The target is the regulatory protein RecX from Bacteroidota, possibly just one domain of it, and the binder was a nanobody.

Target sequence: MKLANWGVEPEKAQTILEHLEDENFLSEKRFAKMYTTSKVNQNKWGKVRIELELMKRNIPEKYISEAINEIDEEKYLKNFNVLVSFKSKESLDLNPLIRKQKIIAFLISKGYEEDYIQQNFHI

Starting nanobody: EVQLVESGGGLVQAGGSLRLSCAASGSISSIYNTGWYRQAPGKQRVVVASIGFDGSTEYSNSVKGRFTISRDNAKNTVYLQMNSLKPEDTAVYYCWLLKISGGGYWGQGTQVTVSS

A model of the two together, with the target as the first chain:
């Protein structure tokens, strides 16, 4: 601790450290919200992929959960349906089972939850 | 619930090798992503390597060419082969697992110490 070398009392040094820690937590909370909104809006990512990338950035789990829970579910479904339509049009395979498997794999790669895909995927 | 148990850590001389294992137990349907972090004393955790549901791998620049991540789906186990170890690789190594349904888990960690 270098604050003592600057003549700061130990009690004041502890208070300064606590304040700096609070500002760091606020920054991480704000980052999680901004990152999540950006990836949903711009990349049409699903929640699992967003969770992974926030986890890799050392964001505390509670901020990850909070940001994910704030996602606009109507937009999330619209994004999902856009991706299904896009990938369906790319299929050159006449076998419906293989086409379905390819679409599901694509949705998983974008980070959509397995249960969400089962509930909302329609051909 | 998922529980992760790391093993394979220990003391090794610089230039040596270790193989870490992370065994997952509990009800696991499918894994979206799994990998390894490390944390040296007084430092933040740093992602070392990860492997995705499609088998794709990612490595930090500090370990590329020296470390290899792999998984055994039948055993629900992920491995980290660490070759050409350096003293700066000394850390607690943690594995983590993210389910395809969401939700992440990590273990208690295993100590790796590389002596010069």
């Amino acid at each position: 601790m270098k604050l003592a070398n600057w003549g700061v009392e130990p009690e004041k040094a502890q208070t300064i450290l606590e304040h700096l820690e609070d500002e760091n937590f606020l920054s991480e909370k704000r980052f999680a919200k901004m990152y999540t909104t950006s990836k949903v809006n711009q990349n049409k990512w699903g929640k699992v992929r967003i969770e992974l990338e926030l986890m890799k950035r050392n964001i505390p789990e509670k901020y990850i959960s909070e940001a994910i829970n704030e996602i606009d579910e109507e937009k999330y479904l619209k994004n999902f349906n856009v991706l299904v339509s896009f990938k369906s049009k790319e299929s050159l395979d006449l076998n419906p089972l293989i086409r379905k498997q390819k679409i599901i794999a694509f949705l998983i790669s974008k980070g959509y939850e397995e249960d969400y895909i089962q509930q909302n995927f329609h051909i | 619930e998922v529980q992760l148990v790391e093993s394979g850590g220990g003391l090794v001389q610089a230039g040596g090798s270790l193989r870490l294992s992370c065994a997952a137990s509990g009800s696991i349907s499918s894994i979206y992503n799994t990998g390894w972090y490390r944390q040296a004393p007084g430092k933040q955790r740093v992602v070392v390597a990860s492997i995705g549901f499609d088998g794709s791998t990612e490595y930090s620049n500090s370990v590329k060419g020296r470390f290899t991540i792999s998984r055994d789906n039948a055993k629900n186990t992920v491995y980290l082969q660490m070759n050409s170890l350096k003293p700066e690789d000394t850390a607690v190594y943690y594995c983590w697992l993210l389910k395809i349904s969401g939700g992440g888990y990590w273990g208690q960690g295993t100590q790796v110490t590389v002596s010069s």

The site was mostly helical. Target residues V48, L52, M55 and I108 offered hydrophobic surface, bordered by basic R49 and K56 and acidic E51, E113, E114 and D115. Nanobody positions are numbered sequentially rather than by an antibody scheme, and each variant was built on the best design so far, the template. All structures and binding effects here were computed and would need confirming by experiment.

Introduced into the starting design, S101G/G103L produced a large predicted loss in binding. In the nanobody's CDR3, S101 had only grazed target V48, E113 and E114, while the backbone of G103 hydrogen-bonded to target E51. The variant could not be placed reliably on the target. Moving a glycine within a loop can change its preferred shape, but neither mutation could be singled out.

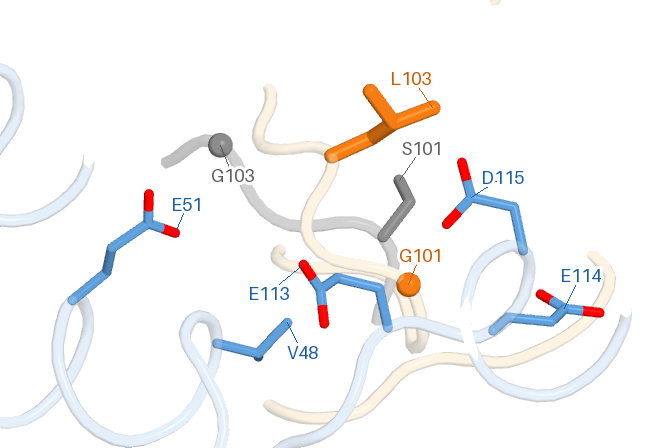
S101G/G103L near target V48, E51 and E113 to D115, with old side chains gray, new ones orange and target residues blue. Dashes in these pictures mark polar contacts in a single prediction; the discussion ignores those that don't recur across predictions.

With I100Y, the nanobody was predicted to grip the target less well. I100, in CDR3, had packed against target I108 and E114, and the tyrosine kept only I108. A long, flat ring may have fitted between those two residues less neatly than a compact branched side chain.

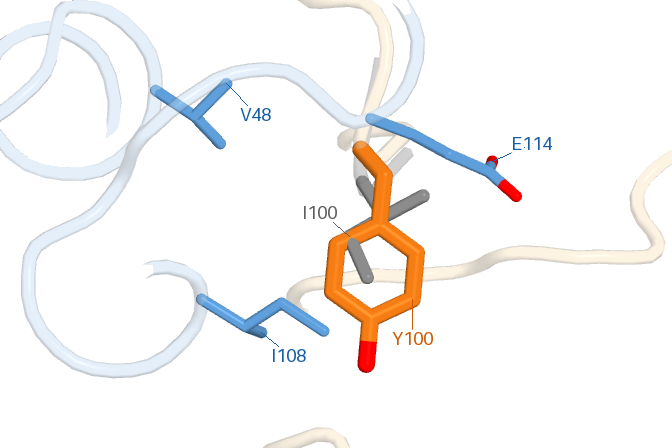
I100Y beside target V48, I108 and E114.

When the nanobody was modified by G52S/G103V, its predicted affinity rose, and this became the template. Position 52, in CDR2, made no steady contact before or after. V103 gave up the backbone hydrogen bond to target E51, and the nanobody's L98 also lost touch with E51. Elsewhere, nanobody S50 gained a hydrogen bond to target K56, though nanobody E58 came near the like-charged target E53. Any benefit was presumably indirect, and could not be assigned to either mutation.

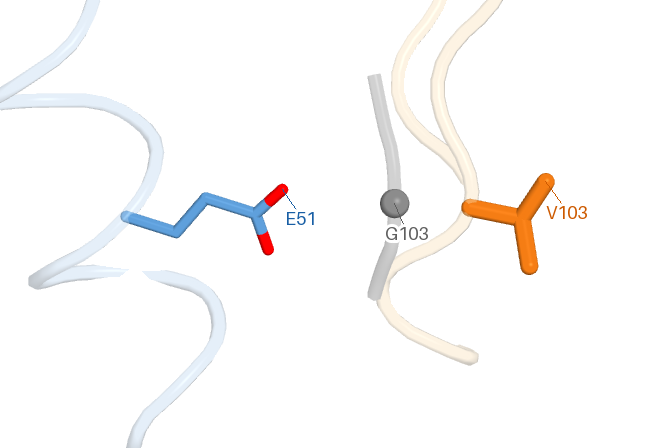
G103V beside target E51.

Carrying S50Y, the nanobody was expected to fall far short of the template. The small hydroxyl side chain of S50, in CDR2, had accepted a hydrogen bond from target K56, and with tyrosine no dependable complex emerged. Tyrosine holds its hydroxyl much farther out, so the ring probably crowded the lysine.

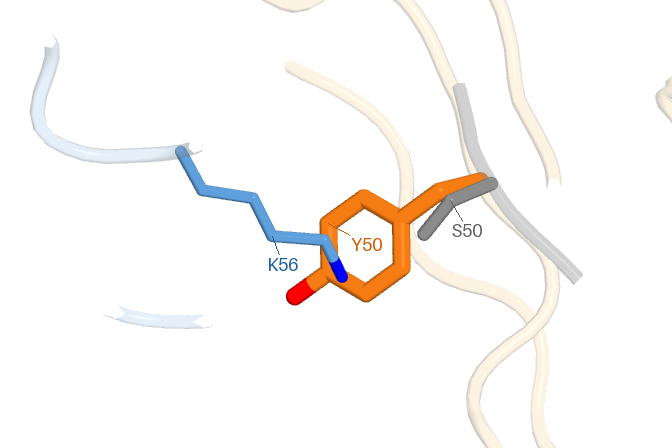
S50Y laid onto the template's pose, beside target K56.

Placed in the template, F53L caused a steep drop in computed binding. F53, in CDR2, had rested on target I108, and the leucine variant had no well-defined binding mode. Since leucine is also hydrophobic, the result suggested that the reach and broad face of the ring mattered here.

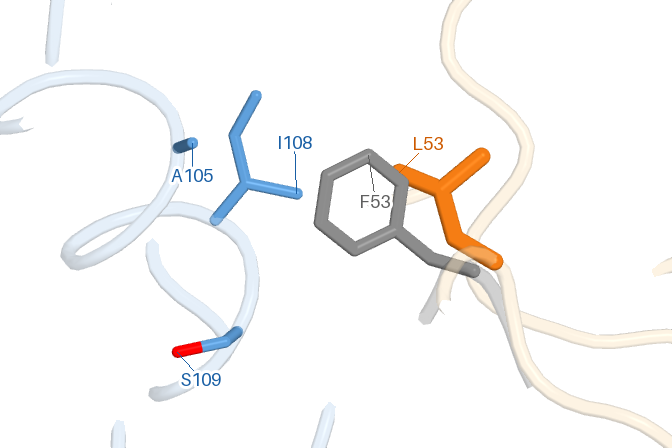
F53L laid onto the template's pose, with target A105, I108 and S109.

With G102D, the modelled grip was far weaker. G102, in CDR3, had just brushed target V48 and E51, and the variant found no convincing position. Aspartate would bring a negative charge close to E51 and restrict a flexible stretch of backbone, and either could have been costly.

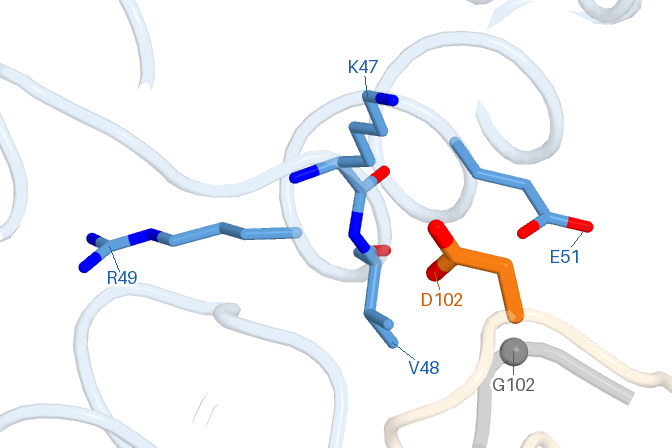
G102D laid onto the template's pose, with target K47, V48, R49 and E51.

The mutations N33F/L98Y sent predicted affinity sharply down. N33 in CDR1 and L98 in CDR3 had both packed on target L52, with L98 also covering V48. The variant gave no trustworthy complex. Two aromatic rings may have been too much bulk around the same leucine, although their separate effects were unresolved.

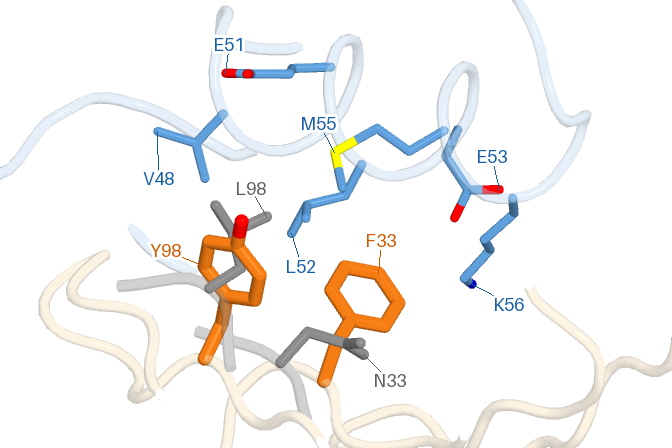
N33F/L98Y with target V48, E51, L52, E53, M55 and K56.

With Y32N/F53L included, the nanobody was predicted to lag far behind the template. Y32, in CDR1, had spanned target V48, R49, L52, I108 and G111, and F53 had shared I108 with it. Without both rings the nanobody had no reliable placement. Asparagine could hardly cover so much surface, but F53L had already been very damaging alone.

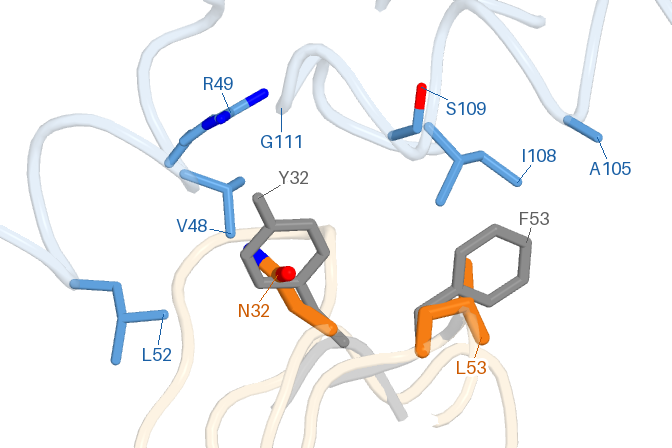
Y32N/F53L laid onto the template's pose, with target V48, R49, L52, A105, I108, S109 and G111.

Introducing W96Y/S101H produced a large loss in modelled binding. In CDR3, Y96 still packed on target M55 as the tryptophan had, and H101 hydrogen-bonded to target E114, which serine had scarcely reached. Y32 also gained a bond to the backbone of target S109. However, the nanobody lost the backbone hydrogen bond from R45 to target N58, along with the contacts of V47 and S50 with target K56. It may have tilted toward one edge of the site at the expense of the other.

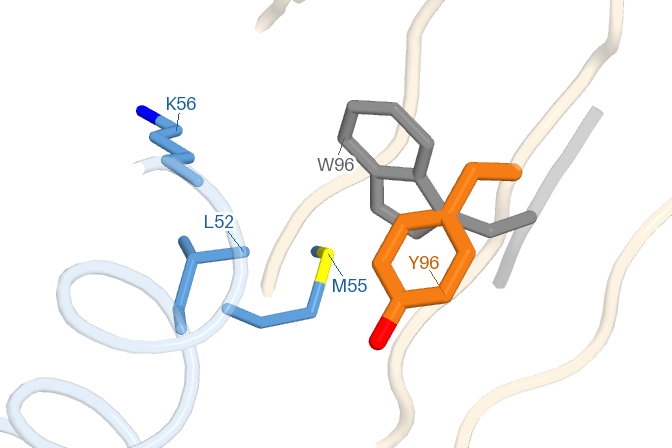
W96Y beside target L52, M55 and K56.

With L98F, the nanobody was expected to hold the target far less well. L98 had nestled against target V48 and L52, and phenylalanine left the binding mode undefined. Together with the earlier tyrosine-containing variant, this suggested a space that suited a branched aliphatic side chain and could not take a ring.

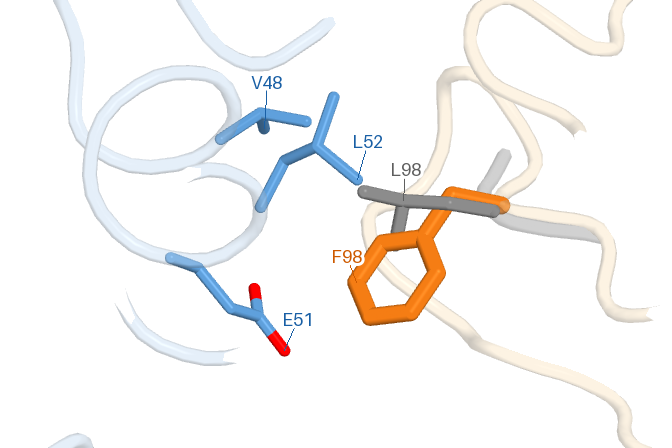
L98F laid onto the template's pose, with target V48, E51 and L52.

On modification by Y32V/S101G, computed affinity fell a long way, and no credible complex remained. Valine is hydrophobic but probably too short to bridge from target V48 and L52 across to I108, as Y32 had. S101 had little contact to lose, yet glycine could have loosened CDR3, so the cause stayed ambiguous.

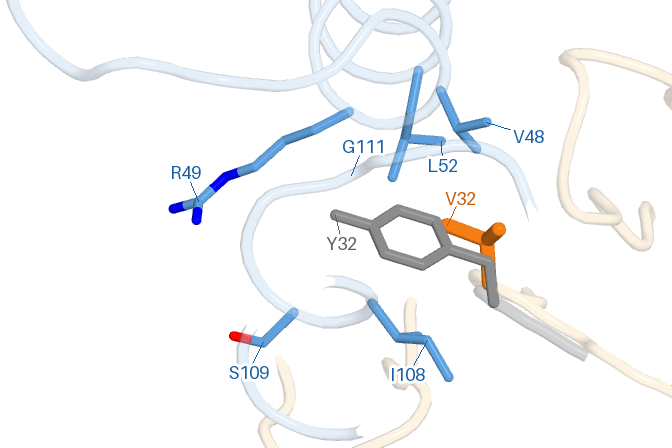
Y32V laid onto the template's pose, with target V48, R49, L52, I108, S109 and G111.

A nanobody bearing N33E/F53L was predicted to underperform the template badly. N33 had lain against target L52 and F53 against I108, and the variant could not be positioned with any certainty. A carboxylate is a poor neighbor for leucine, but F53L was enough to account for the result.

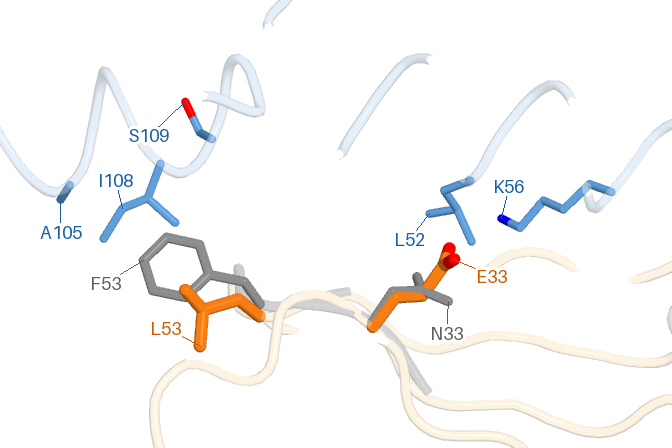
N33E/F53L laid onto the template's pose, with target L52, K56, A105, I108 and S109.

Introduced alone, N33S brought a large predicted loss in binding. Serine still packed on target L52, but the backbone hydrogen bond between framework residue R45 and target N58 disappeared. That hardly explained so big an effect, and the asparagine may also have helped to set how the nanobody sat on the target.

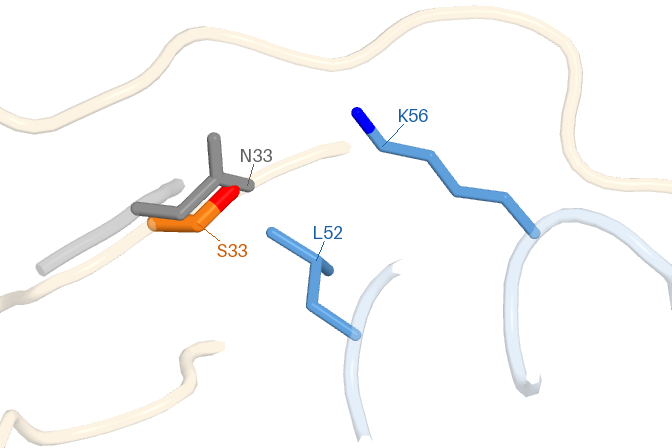
N33S beside target L52 and K56.

With S30L/S101G, the computed grip was again far poorer. In this template S30, in CDR1, had hydrogen-bonded to target E114, which a leucine side chain cannot do, and S101 had lain lightly against the same glutamate. No dependable binding mode was found. S101G had now appeared in three heavy losses, though never by itself.

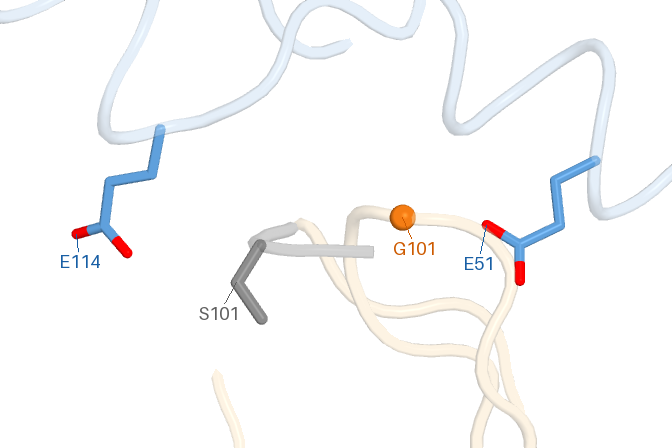
S101G laid onto the template's pose, with target E51 and E114.

Changing the nanobody by S101N raised its predicted affinity, and the mutation was carried forward. Asparagine only grazed target V48, giving up serine's faint contacts with E113 and E114. The visible gain lay elsewhere, in a hydrogen bond from nanobody Y32 to the backbone of target S109. The mutation may have let the loops settle more favorably, since its own contacts did not explain the improvement.

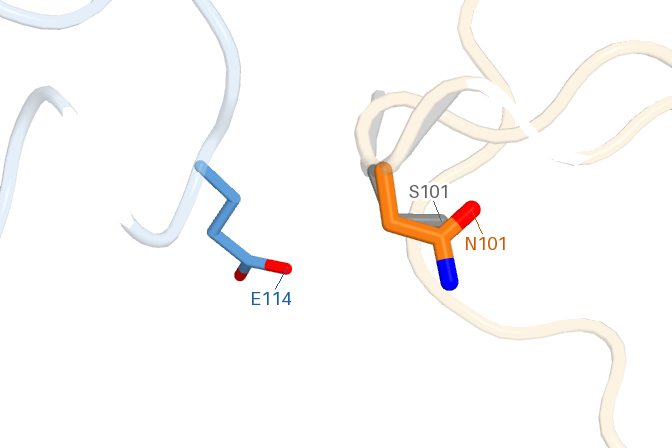
S101N near target E114.

With S30Y/S50Y present, the nanobody was expected to trail the new template by a wide margin. S30 by now only skimmed target E114, while S50 still hydrogen-bonded to target K56. The variant had no reliable placement, just as with S50Y alone, so little could be learned about position 30.

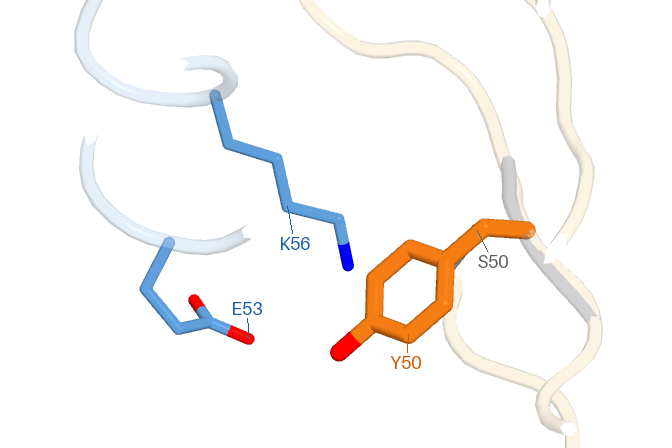
S50Y laid onto the template's pose, with target E53 and K56.

Introduced into the template, S50N/V103G produced a gain in predicted binding, and both mutations were kept. N50 made only slight contact with target K56 in place of serine's hydrogen bond, and nanobody W96 lost its packing on K56. In return, the restored G103 regained its backbone bond to target E51, L98 extended onto target E51 and M55, and N101 hydrogen-bonded to the backbone of target E114. Glycine plausibly let CDR3 lie closer to the target, although the two mutations were not separated. The earlier gain from G52S/G103V may therefore have owed more to S52.

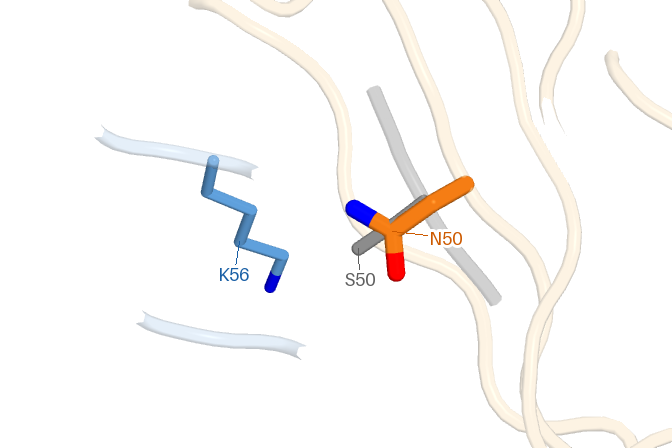
S50N beside target K56.

With Y32L/G102L, the nanobody was predicted to grip far worse, and no convincing complex formed. Leucine could not supply the hydrogen bond from Y32 to the backbone of target S109, and was unlikely to match its broad packing. At 102, it added bulk where glycine had just cleared target V48 and E51. Either change could have been responsible.

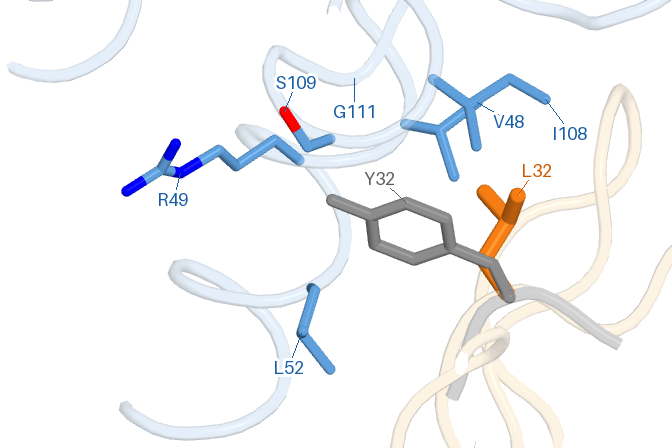
Y32L laid onto the template's pose, with target V48, R49, L52, I108, S109 and G111.

The best design overall was thus the starting nanobody with S50N/G52S/S101N. It was predicted to bind far better than the start, and its interface was modelled with confidence. In that model N101 bonded to the backbone of target E114 and D115 and to the D115 side chain, and framework residue W106 packed on target M55.

Final nanobody: EVQLVESGGGLVQAGGSLRLSCAASGSISSIYNTGWYRQAPGKQRVVVANISFDGSTEYSNSVKGRFTISRDNAKNTVYLQMNSLKPEDTAVYYCWLLKINGGGYWGQGTQVTVSS

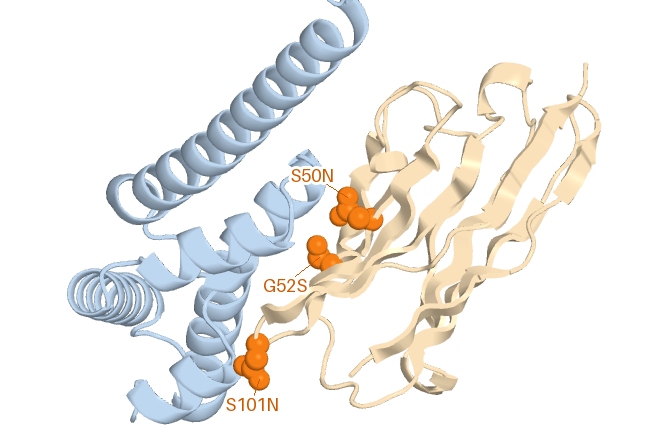
The whole final complex, with the target pale blue, the nanobody pale orange and the side chains that differ from the start as orange spheres.

For this target, the predictions favored a closely fitted hydrophobic center. That meant the nanobody's F53 ring on target I108, aliphatic L98 on V48, L52 and M55, and N33 against L52, with compact I100 alongside. Y32 and W96 also carried much of the interface and were best retained, although they were only ever replaced together with another mutation.

Around that center, the predictions favored modest polar side chains and a free backbone: asparagine at 101 facing target E114 and D115, serine or asparagine at 50 near target K56, and glycines at 102 to 104 running past target E51. At the far edge, nanobody E58 formed a salt bridge with target K56, V47 packed on the same lysine, and the R45 backbone bonded to target N58. The changes to avoid were rings at 50, 98 or 100, a smaller residue at 33 or 53, an acid at 102 and, less certainly, glycine at 101.